The binder covered a mostly helical surface of the exodeoxyribonuclease 7 small subunit from Novosphingobium aromaticivorans, where leucines, an isoleucine and a tyrosine lay among charged side chains beside a short loop. The binder was a minibinder of 94 residues. All structures and binding outcomes here came from computation, and none was measured.

Target sequence: MGTVPELASLSFEEALKELENVVRRLESGEAPLDESIELYARGDALRAHCQARLDAAQARIEAIVADRDGKAQGLRPFDETVG

Starting design: MSEEEIVEELRELAKRAVKDEEGGIELIKRVREIFGGSEEELEKAIKAYERYSRGPQGMELLRIILVQFMKSKGYSYEEAKKMFERIFEEVENQ

Backbone model:
């Protein structure tokens, strides 16, 4: 699908806007069968893309928290660096 | 064919469609026979159903397909949605 490769470059906000457009087109009932199938497939891919973006953001937050815990313990000992 | 005859016939196929993919394919084929549509459109609809039927929105795909074929016979979008609901109403009570 020509539009699926472009999903990798979309921001979260861009993907949500595109998903809204897809749903609106499908709900209008105006799309012919071929387009409706492509829109359905695109909507499903957009939802998966948004989920992947959320999962990545969660993992980055968890890494930041772990790093702060490490720095806090490093500052606790006698040999602390000037920070 | 009257709407009641269409609903009754398609309801039997719908009962199978919720059980397995082959039932859904039979439903799609019969809908095309009743409402019209090219063999190319039917083949595309079946391929899409095979790919997405197990996804969380497989029932939405069936609705989309029914609407498109019904419009070939002159049904409005709202009439086609209502017919879809009638076809699957008893199936949801399983």
């Amino acid at each position: 699908m020509g539009t699926v490769p472009e999903l990798a470059s979309l921001s979260f906000e861009e993907a949500l806007k595109e998903l809204e457009n897809v749903v609106r087109r499908l709900e209008s009932g105006e799309a012919p069968l071929d387009e409706s199938i492509e829109l359905y497939a695109r909507g499903d891919a957009l939802r998966a893309h948004c989920q992947a973006r959320l999962d990545a953001a969660q993992a980055r937050i968890e890494a930041i928290v772990a790093d702060r815990d490490g720095k806090a313990q490093g500052l606790r000992p006698f040999d602390e660096t000037v920070g | 064919m009257s709407e009641e005859e269409i609903v009754e016939e398609l309801r039997e196929l719908a009962k199978r469609a919720v059980k397995d993919e082959e039932g859904g394919i039979e439903l799609i084929k019969r809908v095309r026979e009743i409402f019209g549509g090219s063999e190319e459109e039917l083949e595309k609809a079946i391929k899409a159903y095979e790919r997405y039927s197990r996804g969380p929105q497989g029932m939405e795909l069936l609705r989309i397909i029914l609407v498109q074929f019904m419009k070939s016979k002159g049904y409005s979008y709202e009439e086609a949605k209502k017919m879809f609901e009638r076809i699957f109403e008893e199936v949801e009570n399983q």

The first mutant was E41M+K44N, in binder helix 3. Benchmarked against the starting design, it ranked lower for predicted binding. Two charged side chains became neutral, but neither design could be placed reliably on the target, so no contact explained the drop.

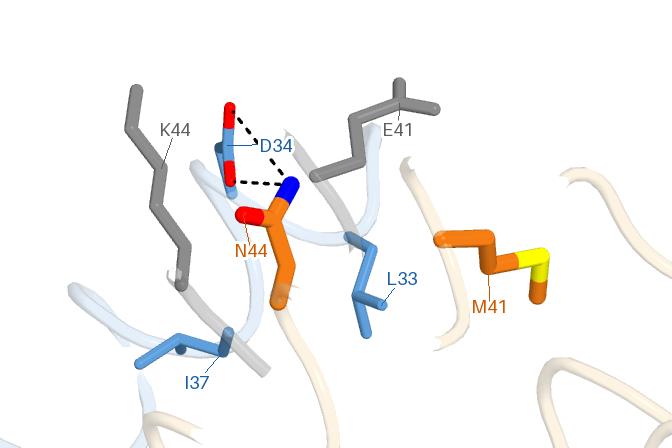
E41M+K44N near target Leu33, Asp34 and Ile37, with old side chains gray, new ones orange and target residues blue. In every panel, a dashed line is a polar contact in that particular model; the text goes by what most predictions agree on, which may be fewer bonds.

With Q57F+E60D, predicted binding weakened relative to the start. The edits put an aromatic ring in the loop before binder helix 4 and shortened an acidic side chain within that helix. The placement was again uncertain, and neither edit could be blamed separately. Both were dropped.

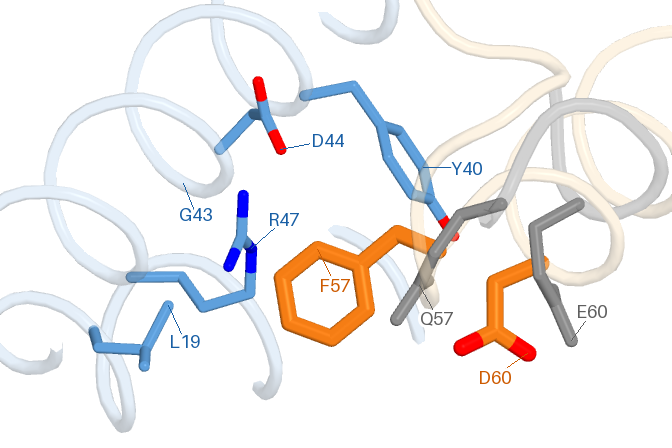
Q57F+E60D near target Tyr40, Asp44 and Arg47.

After Y52F in helix 3, the modelled complex stayed about as strong as before. The new Phe52, lacking tyrosine's hydroxyl, rested against target Tyr40 and Ala41. The starting design offered no dependable contacts for comparison, and it remained the best design so far.

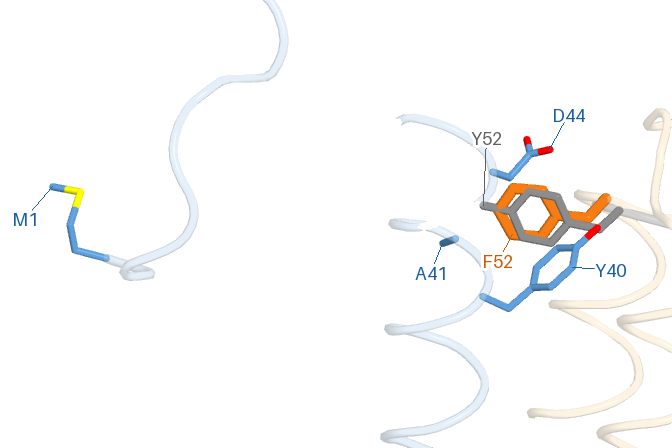
Y52F near target Tyr40, Ala41 and Asp44.

Compared with the start, the Q68N+Y77H mutant ranked higher for predicted binding, and both edits were kept. Where the earlier placement had been unresolved, Asn68 in helix 4 now touched target Leu33 and hydrogen-bonded to its backbone, while His77 in helix 5 lay against target Gly29. Smaller polar side chains may have fitted better around the target's loop, though the pair could not be separated here.

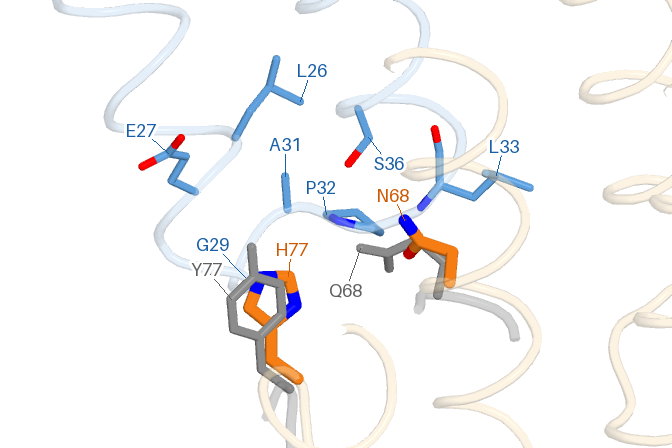
Q68N+Y77H near target Glu27, Gly29 and Leu33.

With E41F+K71Y, predicted binding weakened sharply. In the best design so far, binder Glu41 leaned on target Leu33, and Lys71 in helix 4 hydrogen-bonded to the backbone of target Gly29. The mutant had no reliable placement and was discarded. Rigid rings may have been poor substitutes for these flexible, charged side chains.

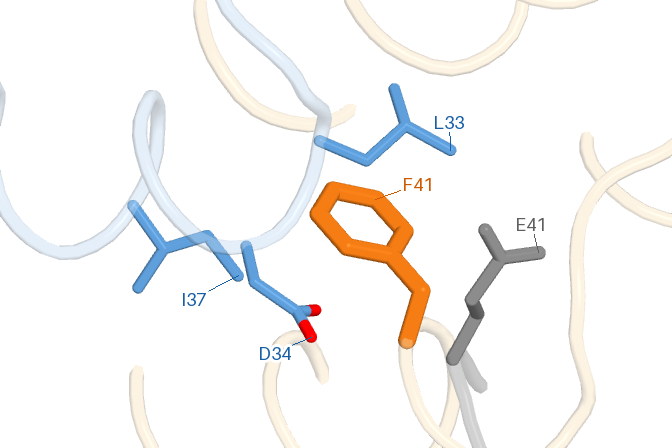
E41F near target Leu33, Asp34 and Ile37.

Owing to E41W+P56E, the modelled complex weakened greatly, and these edits were also dropped. Binder Glu41 had contacted target Leu33, and Pro56 in the binder's loop had contacted target Arg47, but the mutant had no trustworthy binding geometry. Tryptophan may have crowded the interface, or losing proline may have loosened the loop.

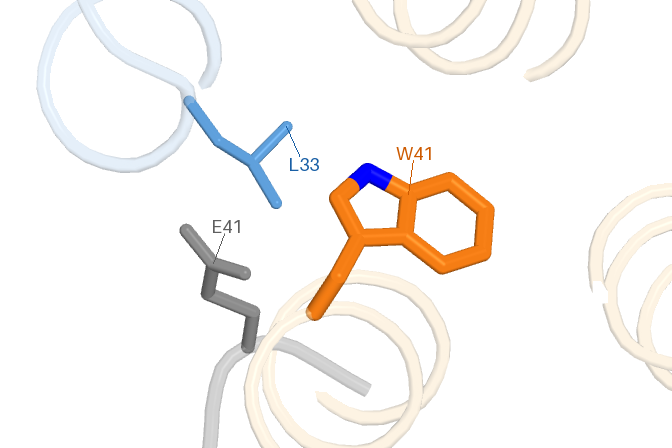
E41W near target Leu33.

Y52F was tried again, now alongside Asn68 and His77, and ranked about equally with the best design so far for predicted binding. Either ring lay against target Tyr40 and Ala41, suggesting that the hydroxyl added little. The edit was not adopted.

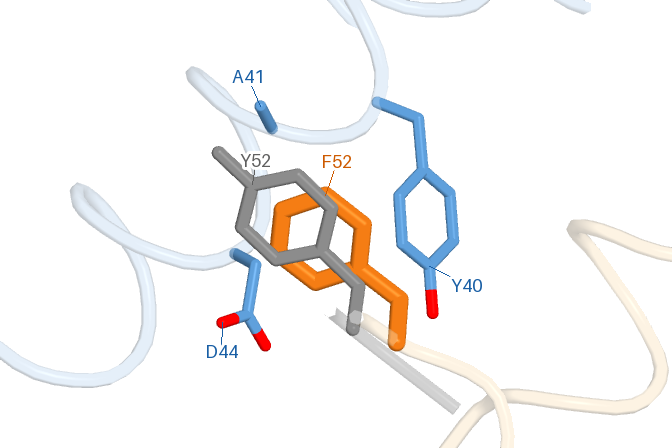
Y52F beside target Tyr40, Ala41 and Asp44.

With Y52F+Q57D, predicted binding improved, and both edits were carried forward. Phe52 kept the same partners. Asp57 preserved the hydrogen bond from the binder's loop backbone to target Tyr40, but lost the packing that Gln57 had made there. Since Y52F alone had been neutral, the gain pointed to Q57D or to the combination. A shorter side chain may have suited the loop, although no new contact accounted for it.

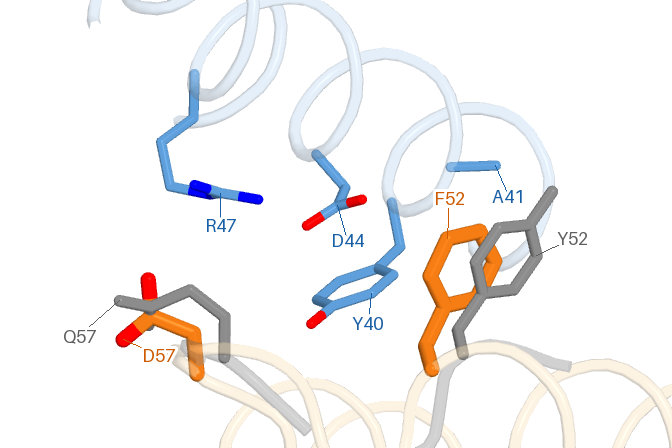
Y52F+Q57D near target Tyr40, Ala41, Asp44 and Arg47.

After K29R in helix 2, the complex held about the same computed strength, and the edit was left out. Neither lysine nor arginine engaged the target consistently. Elsewhere, binder Ile64 lost contact with target Tyr40, and binder Asn68 and His77 lost hydrogen bonds to the target backbone at Leu33 and Glu27, without evident cost.

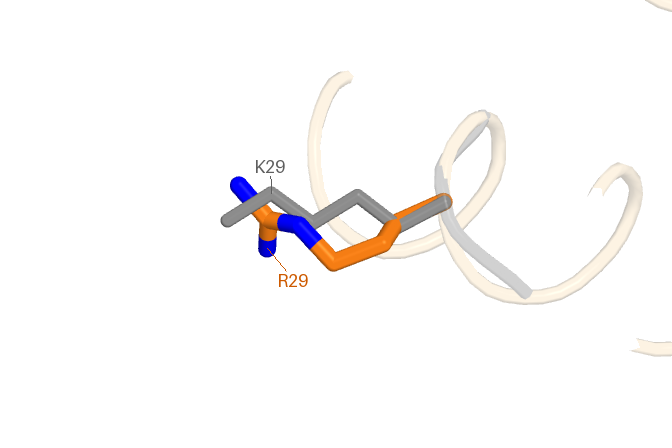
K29R, with no target residue near enough to draw.

Benchmarked against the best design so far, the N68H mutant ranked about equally for predicted binding. Histidine still touched target Leu33 but gave up the backbone hydrogen bond. Binder Phe69 also lost contact with that leucine, while binder His77 gained packing against target Glu27 and Ser28. These shifts may have cancelled, or the hydrogen bond may have mattered little. Asn68 stayed.

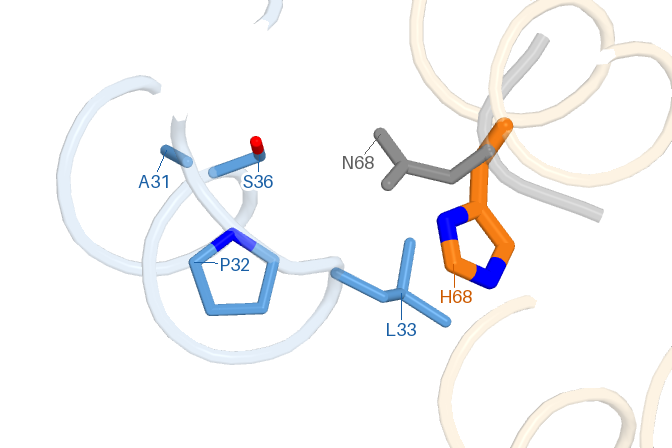
N68H near target Ala31, Pro32, Leu33 and Ser36.

With E60F in helix 4, predicted binding improved. Glu60 had touched only target Tyr40, whereas Phe60 also reached target Leu26 and Glu27. The ring probably covered the nonpolar surface between the leucine and tyrosine better than a carboxylate could. Binder His77 gained contact with target Ser28, and binder Ile64 lost its contact with target Tyr40. The edit was kept.

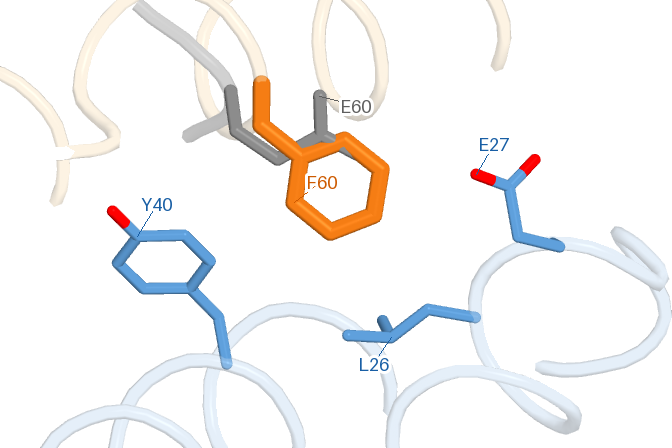
E60F near target Leu26, Glu27 and Tyr40.

Owing to H77Y, which restored the starting residue, the modelled complex weakened, so His77 was retained. Both rings hydrogen-bonded to the backbone of target Glu27 and lay against target Ser28 and Gly29. The mutant even gained a salt bridge from binder Asp57 to target Arg47 and a backbone hydrogen bond from binder Gly58 to target Tyr40. The contacts therefore did not explain the preference for histidine.

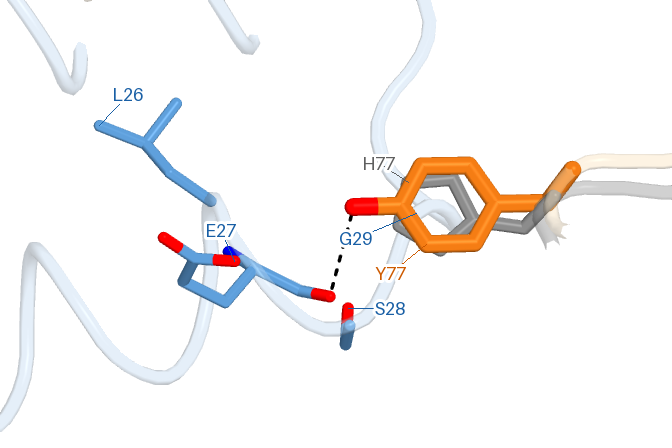
H77Y near target Glu27, Ser28 and Gly29.

Set against the best design so far, the G55S mutant ranked slightly higher for predicted binding and replaced it. Gly55 in the binder's loop had made no lasting contact, whereas serine hydrogen-bonded to target Asp44. A small hydroxyl donor suits a carboxylate, which plausibly accounted for the modest gain.

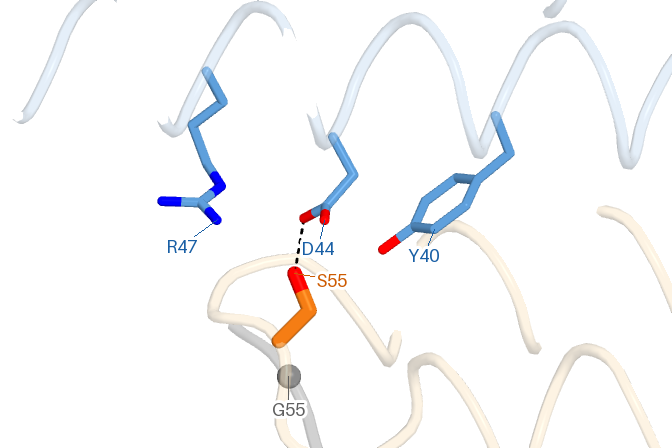
G55S near target Tyr40, Asp44 and Arg47.

With D57N, predicted binding held steady, and the edit was not kept. The backbone hydrogen bond to target Tyr40 persisted, and binder His77 added packing against target Glu27. Because an amide served about as well as a carboxylate, negative charge at binder position 57 appeared unnecessary.

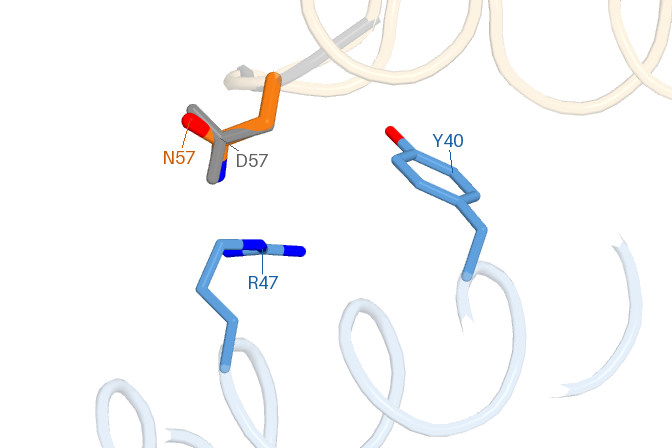
D57N near target Tyr40 and Arg47.

Owing to D57S+G58A, the modelled complex strengthened, and both edits were kept. Ser57 retained the backbone hydrogen bond to target Tyr40, packed against that residue, and added hydrogen bonds to target Tyr40 and Asp44. Ala58, like the glycine before it, only grazed the tyrosine. The new contacts made serine a plausible contributor, but alanine may also have steadied the beginning of helix 4, and neither edit was tested alone.

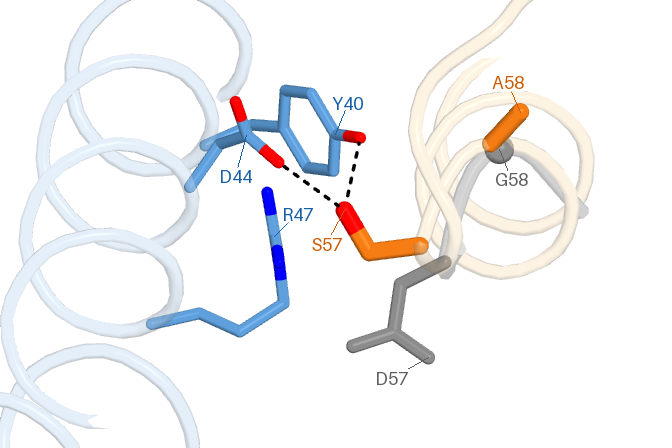
D57S+G58A near target Tyr40, Asp44 and Arg47.

The best design overall carried Y52F+G55S+Q57S+G58A+E60F+Q68N+Y77H. It ranked far above the start for predicted binding, and its interface was modelled with moderate confidence.

Final design: MSEEEIVEELRELAKRAVKDEEGGIELIKRVREIFGGSEEELEKAIKAYERFSRSPSAMFLLRIILVNFMKSKGYSHEEAKKMFERIFEEVENQ

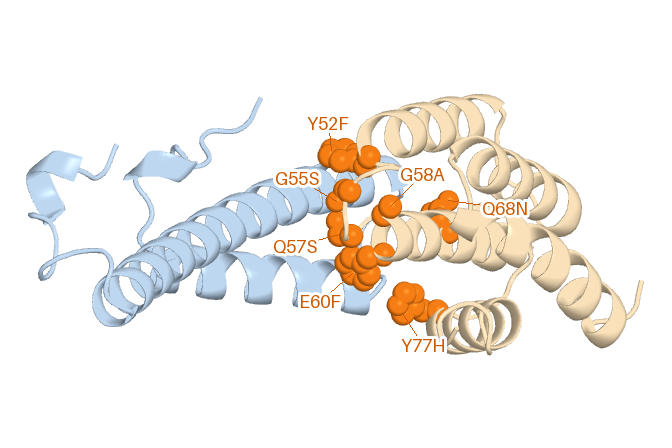
The whole final complex, with the target pale blue, the binder pale orange and side chains that differ from the start as orange spheres.

Taken together, the predictions favored a binder that surrounded target Tyr40 with nonpolar side chains: Phe52, Phe60, Leu61 and Ile64. Phenylalanine at binder position 60, reaching across to target Leu26, gave the clearest gain from a single edit, while either phenylalanine or tyrosine served at 52. Facing target Asp44, the favored loop carried small hydroxyl side chains at 55 and 57, with Pro56 against target Arg47 and Ala58 following.

At the target's loop, the predictions preferred histidine to tyrosine at binder position 77, with binder Lys71 also bonding to the target backbone. Target Leu33 was covered by binder Glu41 and by position 68, which accepted asparagine or histidine. Binder Lys44 formed a salt bridge with target Asp34, and binder Ala48 met target Ile37. The predictions disfavored mutants with large nonpolar residues at 41, those replacing Lys44, Pro56 or Lys71, and the combination of Phe57 with Asp60, although each of these cautions rested on paired edits.